Target, a bacterial ferredoxin: MTASKSLSRRTKPVIQALPDPCQSCLQQAEICREQARDAVRLKRFRAAFGLFTTASSLCRHVFSGKEADEPTRLRATECLRQIDIEMATYAELARTLERH

Starting antibody Fv: VH: QVQLVESGGGVVQPGRSLRLSCAASGFTFSKHLMHWVRQAPGKGLEWVAVIRYFGDITYYTDSVKGRFTISRDNSKNTLYLQMNTLRAEDTAVYYCAREGPGLTYGYGPAMDVWGKGTTVTVSS VL: DIQMTQSPSSLSASVGDRVTITCRASQSIYNELNWYQQKPGKAPKLLIYAADNLESGVPSRFSGSGSGTDFTLTISSLQPEDFATYYCQQMFMLPYTFGGGTKVEIK

Modelled complex:
Amino acid sequence: MTASKSLSRRTKPVIQALPDPCQSCLQQAEICREQARDAVRLKRFRAAFGLFTTASSLCRHVFSGKEADEPTRLRATECLRQIDIEMATYAELARTLERH
Amino acid sequence: QVQLVESGGGVVQPGRSLRLSCAASGFTFSKHLMHWVRQAPGKGLEWVAVIRYFGDITYYTDSVKGRFTISRDNSKNTLYLQMNTLRAEDTAVYYCAREGPGLTYGYGPAMDVWGKGTTVTVSS
Amino acid sequence: DIQMTQSPSSLSASVGDRVTITCRASQSIYNELNWYQQKPGKAPKLLIYAADNLESGVPSRFSGSGSGTDFTLTISSLQPEDFATYYCQQMFMLPYTFGGGTKVEIK
Repeated sequence: MTASKSLSRRTKPVIQALPDPCQSCLQQAEICREQARDAVRLKRFRAAFGLFTTASSLCRHVFSGKEADEPTRLRATECLRQIDIEMATYAELARTLERH
Repeated sequence: QVQLVESGGGVVQPGRSLRLSCAASGFTFSKHLMHWVRQAPGKGLEWVAVIRYFGDITYYTDSVKGRFTISRDNSKNTLYLQMNTLRAEDTAVYYCAREGPGLTYGYGPAMDVWGKGTTVTVSS
Repeated sequence: DIQMTQSPSSLSASVGDRVTITCRASQSIYNELNWYQQKPGKAPKLLIYAADNLESGVPSRFSGSGSGTDFTLTISSLQPEDFATYYCQQMFMLPYTFGGGTKVEIK
């Protein structure tokens, strides 16, 4: 067996992961969802609707994008489903509060 | 045959009220968000309002907020716009529009079905 | 609010010309951009959704492109029935907004 040369003094370049556009959009969608939930807690239902709509738009962009792989499309679809459930839930709360 | 037909337009004085209706047919009305869009004479399109599936979540353009109320009756397949405190700048053709295809999948929303429009003229 | 700037506001063209209309958003709307055609006295008609998807029944001479802030509608060979006003629309965030329109007239 020939002795291999030492590579211990070479530093390999630190490769920074490039931002994944799909991951960035899904993160922004989660931020919008959290802001929407905060708006619901403050009974600002118009603002909450706007923020949930923007979150849905971000998830749809990921789903329809050329760059998304199937697991990422499934995450986007699940986010869309969860946003729809959340909107239905706060719509019922808003109706209840308006009756009082 | 998917169709939207607006009615209730007319000529009124400033400060008066009108109620617009939009009759829907040929699709499951309760599965779509619905919109009002208006067009002043010789001008472009202006989005006015949106209403969700069950009529309890709405959003308005700033110029009509507090004066206009969008509503729907899913049992009658009908969309409404109550317009109070009308101003000259509200003079327009008013269109109802269906948002398709819905939120279930990743399709981008679009106004894929439009009514013929109904004319509102606010004039002294 | 997101402003949509459409240009040109009008153009004159002949049958068979290639026509290009542009639309710019004041902030990124990703691909949530629709194009509509409107003929005088008629309701708007959806042509393109999500920037580059052709609506069913729309002739293939229509195409859309762009993402982010800059979008283009192209008519590859203008036909007599294409003389109309064209509008872009963002549906990324409320309130939804239209461009000012581009009137395509016969030369």

The site was almost entirely helical. The heavy chain covered a hydrophobic patch of F49, M87 and A91, with salt bridges to D84 and R46, while the light chain lay along T53, T54, S57, L58, H61 and S64. Antibody residues carry the prefix H: or L: and are numbered sequentially along each chain; target residues have no prefix. All structures and changes in binding described here were computed, not measured. Each mutant was built on and compared with the reference, the best design up to that point.

H:R52F, H:D56G and H:G106D together were predicted to weaken binding greatly. The mutant could not be placed reliably on the target. H:R52 had paired with D84 and rested against F49 and M87, and H:D56 had touched A91. Phenylalanine cannot form that salt bridge, a plausible but unisolated cause.

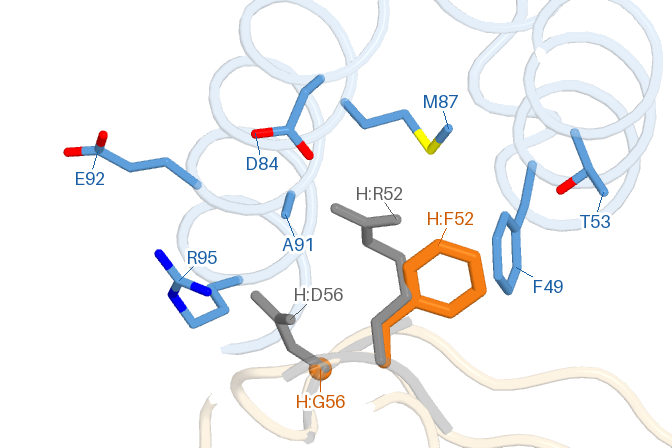
H:R52F and H:D56G near F49, D84, M87 and A91, overlaid on the reference pose, with old side chains gray, new ones orange and target residues blue. These views use one predicted model apiece and draw its polar contacts as dashes; the description keeps to bonds found in a majority of the models.

With H:G106P, L:L94F and L:Y96F, predicted affinity fell sharply, and no dependable binding mode emerged. H:G106 had skimmed F63 and S64, and both light-chain residues had leaned on T53. Proline may have constrained CDR-H3, or the altered side chains may have fitted T53 poorly.

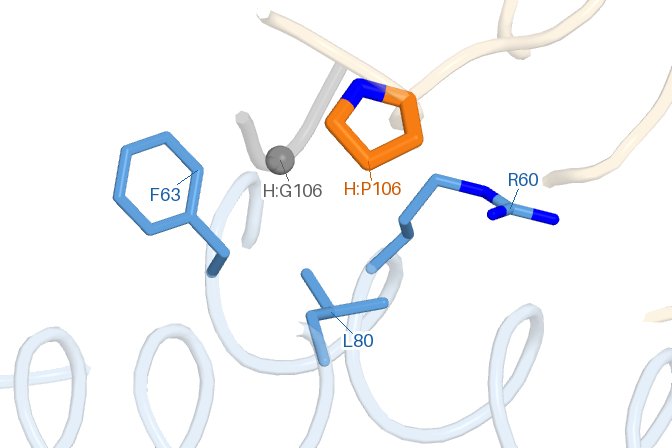
H:G106P near R60, F63 and L80, overlaid on the reference pose.

The mutant carrying H:Y53F, H:G108T and L:Y30R was expected to be a much weaker binder. Its position was uncertain. The heavy-chain residues had only grazed D84 and R60, but L:Y30 had covered C25, L58 and H61, a surface probably better suited to a ring than a charge.

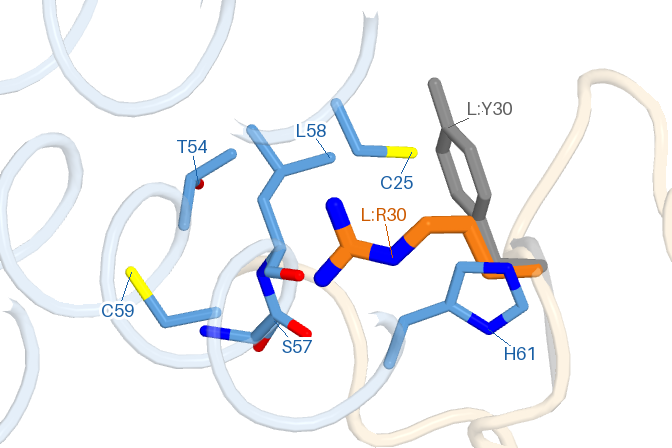
L:Y30R near C25, L58 and H61, overlaid on the reference pose.

L:E32Q was predicted to strengthen binding greatly and became the reference. Glutamate had brushed S57, R60 and H61, and glutamine added only a light touch on S64. The larger changes lay elsewhere: H:Y107 met S64, L:N53 hydrogen-bonded to K66, and the L:M91 backbone bonded to S57. Removing a charge that lacked a firm partner may have let the surfaces settle together.

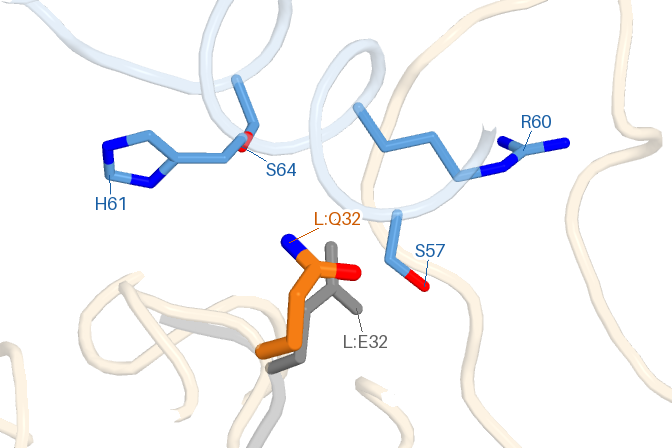
L:E32Q beside S57, R60, H61 and S64.

Combining H:L33G, H:D56F and H:M111F increased predicted affinity, and all three were carried forward. Positions H:33 and H:111 had no lasting target contact before or after. H:F56 kept the contact with A91 and reached R95, whose long side chain can lie against a ring. H:Y53 gained a hydrogen bond to D84 and H:F54 met A88, while H:Y107 left S64. Better packing by CDR-H2 was a likely contributor, though no mutation was isolated.

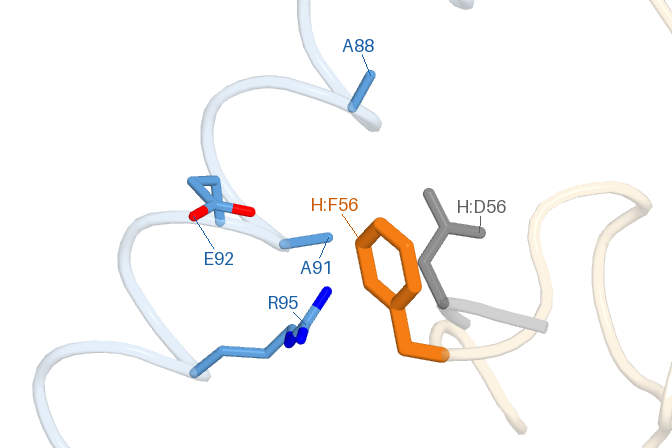
H:D56F beside A88, A91, E92 and R95.

L:N31Q was predicted to be deleterious. Asparagine had hydrogen-bonded to H61 and S64; glutamine still touched H61 but made neither bond, suggesting that its extra methylene misplaced the amide. Heavy-chain packing against L80 and D84 also diminished, although H:Y107 regained S64.

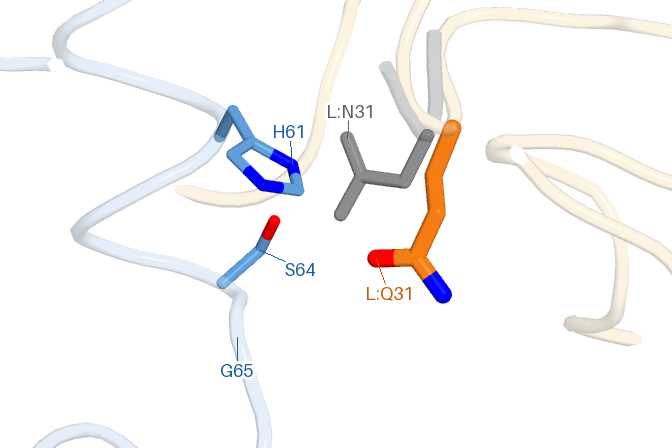
L:N31Q beside H61, S64 and G65.

H:T58S left predicted affinity about the same. Threonine had grazed F49, and serine grazed both F49 and R46, so the methyl group apparently mattered little. Elsewhere, H:F54 reached A91, and L:Q32 lost a hydrogen bond it made to R60 in the reference, which was retained.

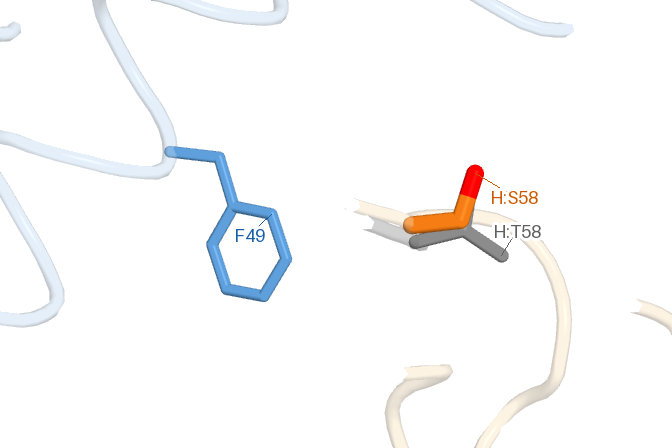
H:T58S beside F49.

A mutant with H:F56Y, L:F92Y and L:L94A was predicted to bind far worse and had no trustworthy placement. H:F56 had lain against A91 and R95, L:F92 against T54, S57 and L58, and L:L94 against T53. Added hydroxyls and a shortened leucine could each have disturbed the packing.

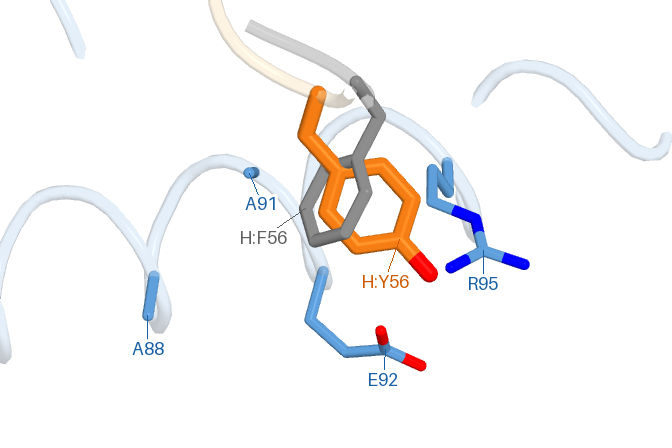
H:F56Y near A91 and R95, overlaid on the reference pose.

Predicted affinity dropped steeply with H:Y105W, L:N31Y and L:Y96S, leaving the binding mode unresolved. H:Y105 had stretched across T77, L80, R81 and D84, whereas L:Y96 had only brushed T53. Tyrosine at L:31 probably could not reproduce asparagine's bonds to H61 and S64, but the bulkier H:W105 was also a suspect.

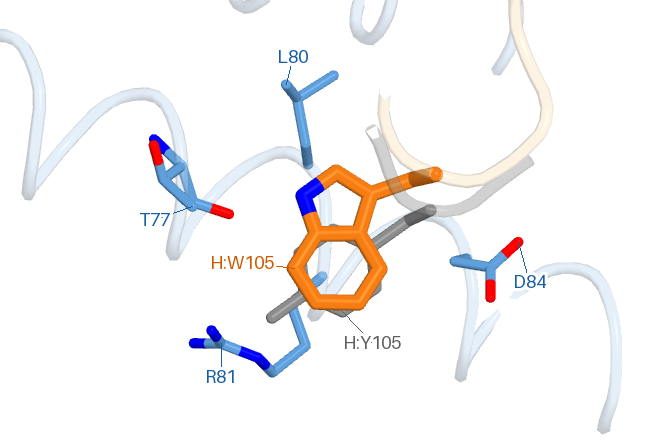
H:Y105W beside T77, L80, R81 and D84.

H:F56Y alone was predicted to be neutral and was not kept. Tyrosine contacted A91 and R95 just as phenylalanine had, though some packing against D84, L80 and S56 lapsed elsewhere. This tolerance pointed toward L:F92Y or L:L94A as the trouble in the earlier combination.

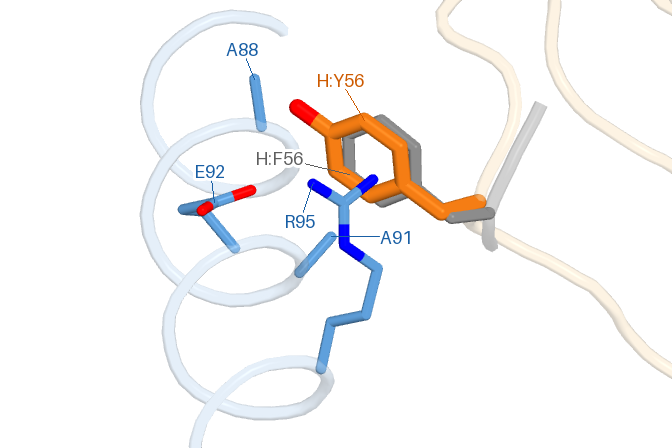
H:F56Y beside A88, A91, E92 and R95.

L:L94I was predicted to weaken binding greatly. Leucine had sat firmly against T53, which isoleucine scarcely reached; a new bond from H:Y59 to the G50 backbone did not compensate. Isoleucine branches nearer the backbone, so shape probably mattered, although this small contact change hardly explained so large an effect.

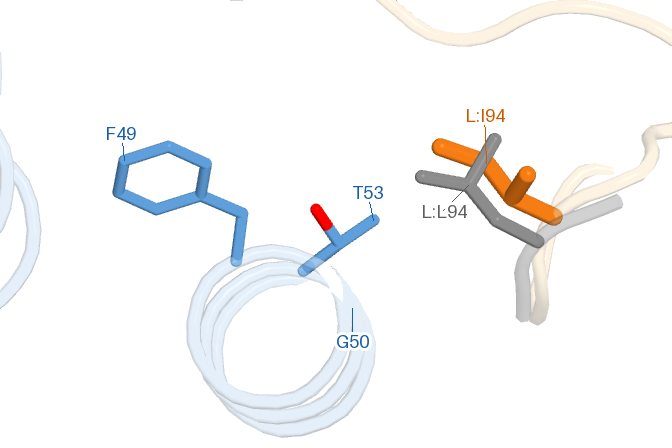
L:L94I beside F49, G50 and T53.

H:R52Y, H:P109E and L:M91Y gave what was expected to be a far weaker binder, without a credible pose. Tyrosine could not replace the H:R52 salt bridge to D84. H:P109 had made no steady contact, and L:M91 had bonded to S57 and R60 through its backbone, which a bulky ring might have displaced.

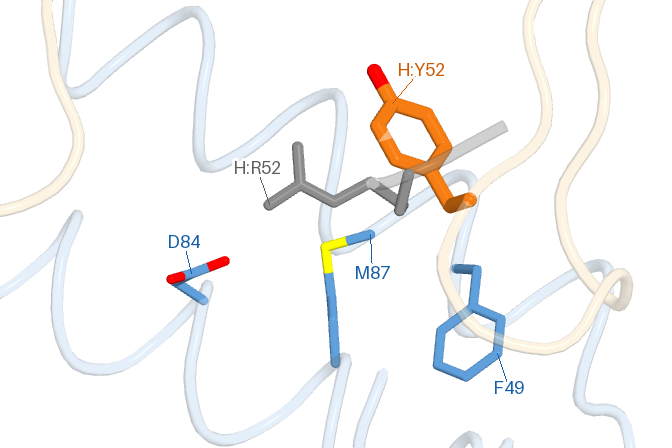
H:R52Y beside F49, D84 and M87.

Together, H:F56Y, H:Y107N and L:F92G were predicted to be strongly deleterious, and the complex could not be modelled with confidence. Since H:F56Y had been tolerated alone, the likelier causes were the rings removed: H:Y107 had covered S56 and R60, and L:F92 had covered T54, S57 and L58.

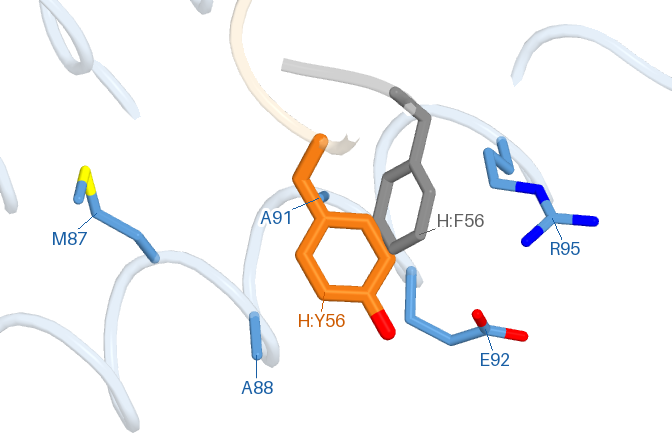
H:F56Y near A91 and R95, overlaid on the reference pose.

The combination of H:I57S, L:N31D and L:Q32G was predicted to bind much worse, with no reliable placement. Serine offered little to replace isoleucine against F49, M87 and A91. Aspartate lacked the hydrogen-bond donor of L:N31, and glycine removed the side chain that had bonded to R60. Any of these could have contributed.

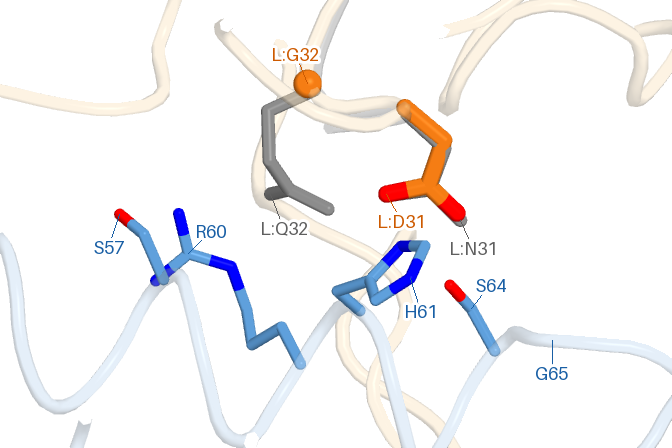
L:N31D and L:Q32G near R60, H61 and S64, overlaid on the reference pose.

H:R52Y, H:Y53F and H:F54Q caused a large decrease in predicted affinity. None of the new residues held a steady target contact. Gone were the salt bridge and hydrogen bond to D84 and the ring against M87 and A88, suggesting that CDR-H2 had lost its anchorage. Contacts with L80, S56 and R60 were also lost elsewhere.

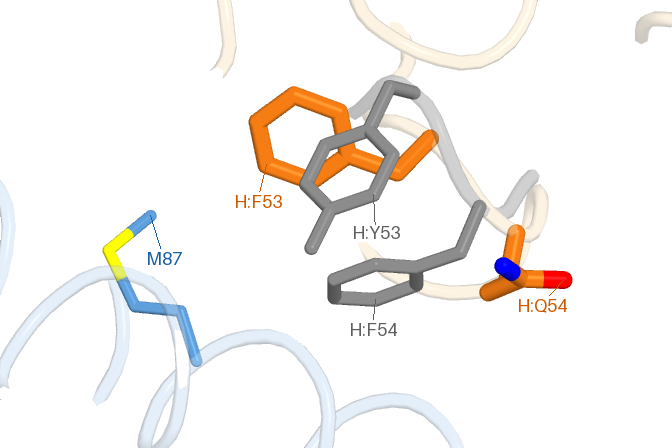
H:F54Q and H:Y53F near M87, with the reference overlaid on the mutant's pose.

H:I57F, H:E99Q and L:A50Q were predicted to be beneficial, and this mutant became the reference. H:F57 kept F49 and M87 and exchanged A91 for F45. H:F54 reached A91 and H:F56 gained F45 and A94, while H:Y105 withdrew from L80, R81 and D84. H:Q99 made no steady contact, and L:Q50 only skirted R60 and S64. A larger aromatic cluster seemed the likeliest explanation, though the mutations were not separated.

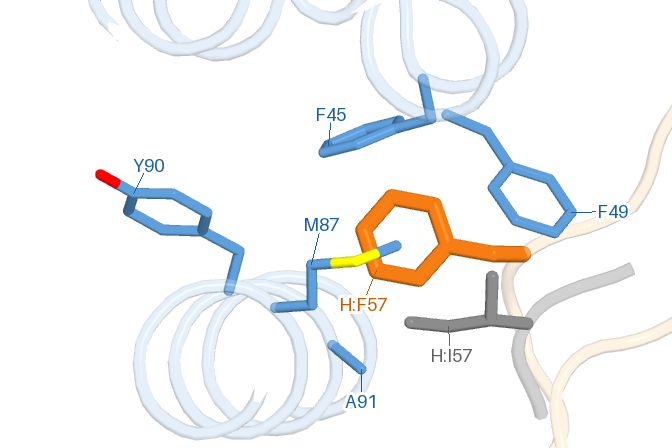
H:I57F among F45, F49, M87, Y90 and A91.

H:G108W made no appreciable difference to predicted affinity, so the reference stood. Like glycine, tryptophan only glanced off R60, its bulk adding little interface. Elsewhere, R46 lost its bonds to H:Y59 and H:D62, but also its proximity to the like-charged H:K65, and gained contact with H:Y60.

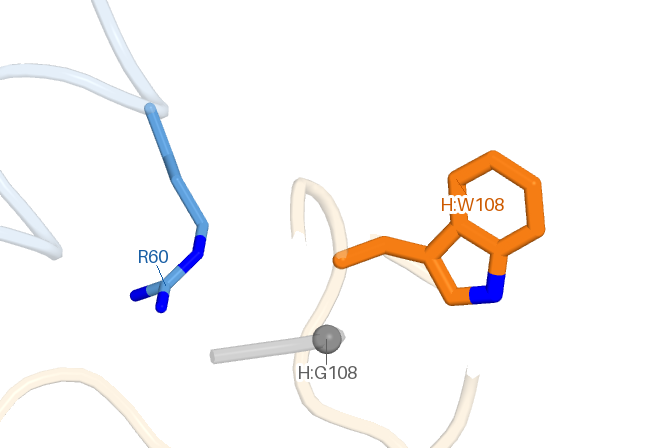
H:G108W beside R60.

With H:F57R, L:F92L and L:Y96F, the antibody was predicted to bind far worse. Arginine touched F49, Y90 and A91 but gave up F45 and M87, and the neighboring rings H:F54 and H:F56 lost contacts too. L:L92 kept L58 and the backbone bond to S57, but no longer lay against T54 or S57, while L:F96 still met T53. Poorer packing in both regions probably outweighed new H:Y107 contacts with L80 and D84.

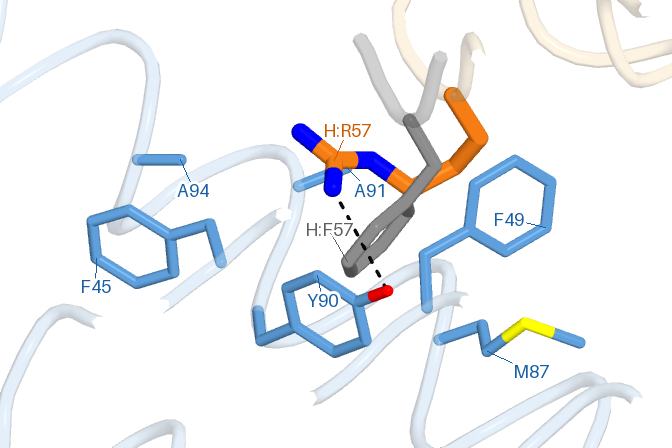
H:F57R among F45, F49, M87, Y90, A91 and A94.

The best design overall carried H:L33G, H:D56F, H:I57F, H:E99Q, H:M111F, L:E32Q and L:A50Q, and was predicted to bind far better than the starting antibody, with a confidently modelled interface.

Its sequence: VH: QVQLVESGGGVVQPGRSLRLSCAASGFTFSKHGMHWVRQAPGKGLEWVAVIRYFGFFTYYTDSVKGRFTISRDNSKNTLYLQMNTLRAEDTAVYYCARQGPGLTYGYGPAFDVWGKGTTVTVSS VL: DIQMTQSPSSLSASVGDRVTITCRASQSIYNQLNWYQQKPGKAPKLLIYQADNLESGVPSRFSGSGSGTDFTLTISSLQPEDFATYYCQQMFMLPYTFGGGTKVEIK

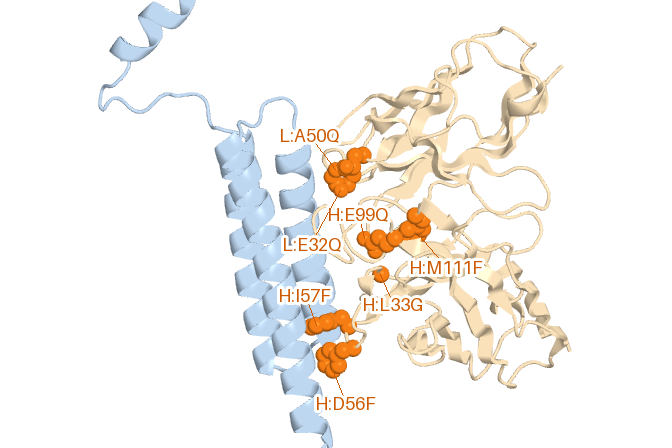
The final complex, with the target pale blue, the antibody pale orange and side chains that differ from the start as orange spheres.

The predictions favored aromatic side chains at H:54, H:56 and H:57 over the patch formed by F45, F49, M87, A88, A91 and A94, with tyrosine also tolerated at H:56. Beside that patch, they favored H:R52 and H:Y53 as polar partners for D84. On the light chain, they preferred a neutral glutamine at L:32 near R60, asparagine at L:31 for H61 and S64, and leucine at L:94 against T53; each preference was supported by a single mutation. The rings of L:Y30 and L:F92 near L58, and of H:Y107 near S56, also appeared worth keeping, though they were changed only in combinations.

The predictions argued against glutamate at L:32, a longer amide at L:31 and isoleucine at L:94. Less directly, they disfavored losing the partners of D84, putting small polar or charged residues at H:57, and trimming interface rings. The peripheral changes at H:58 and H:108 offered no predicted gain.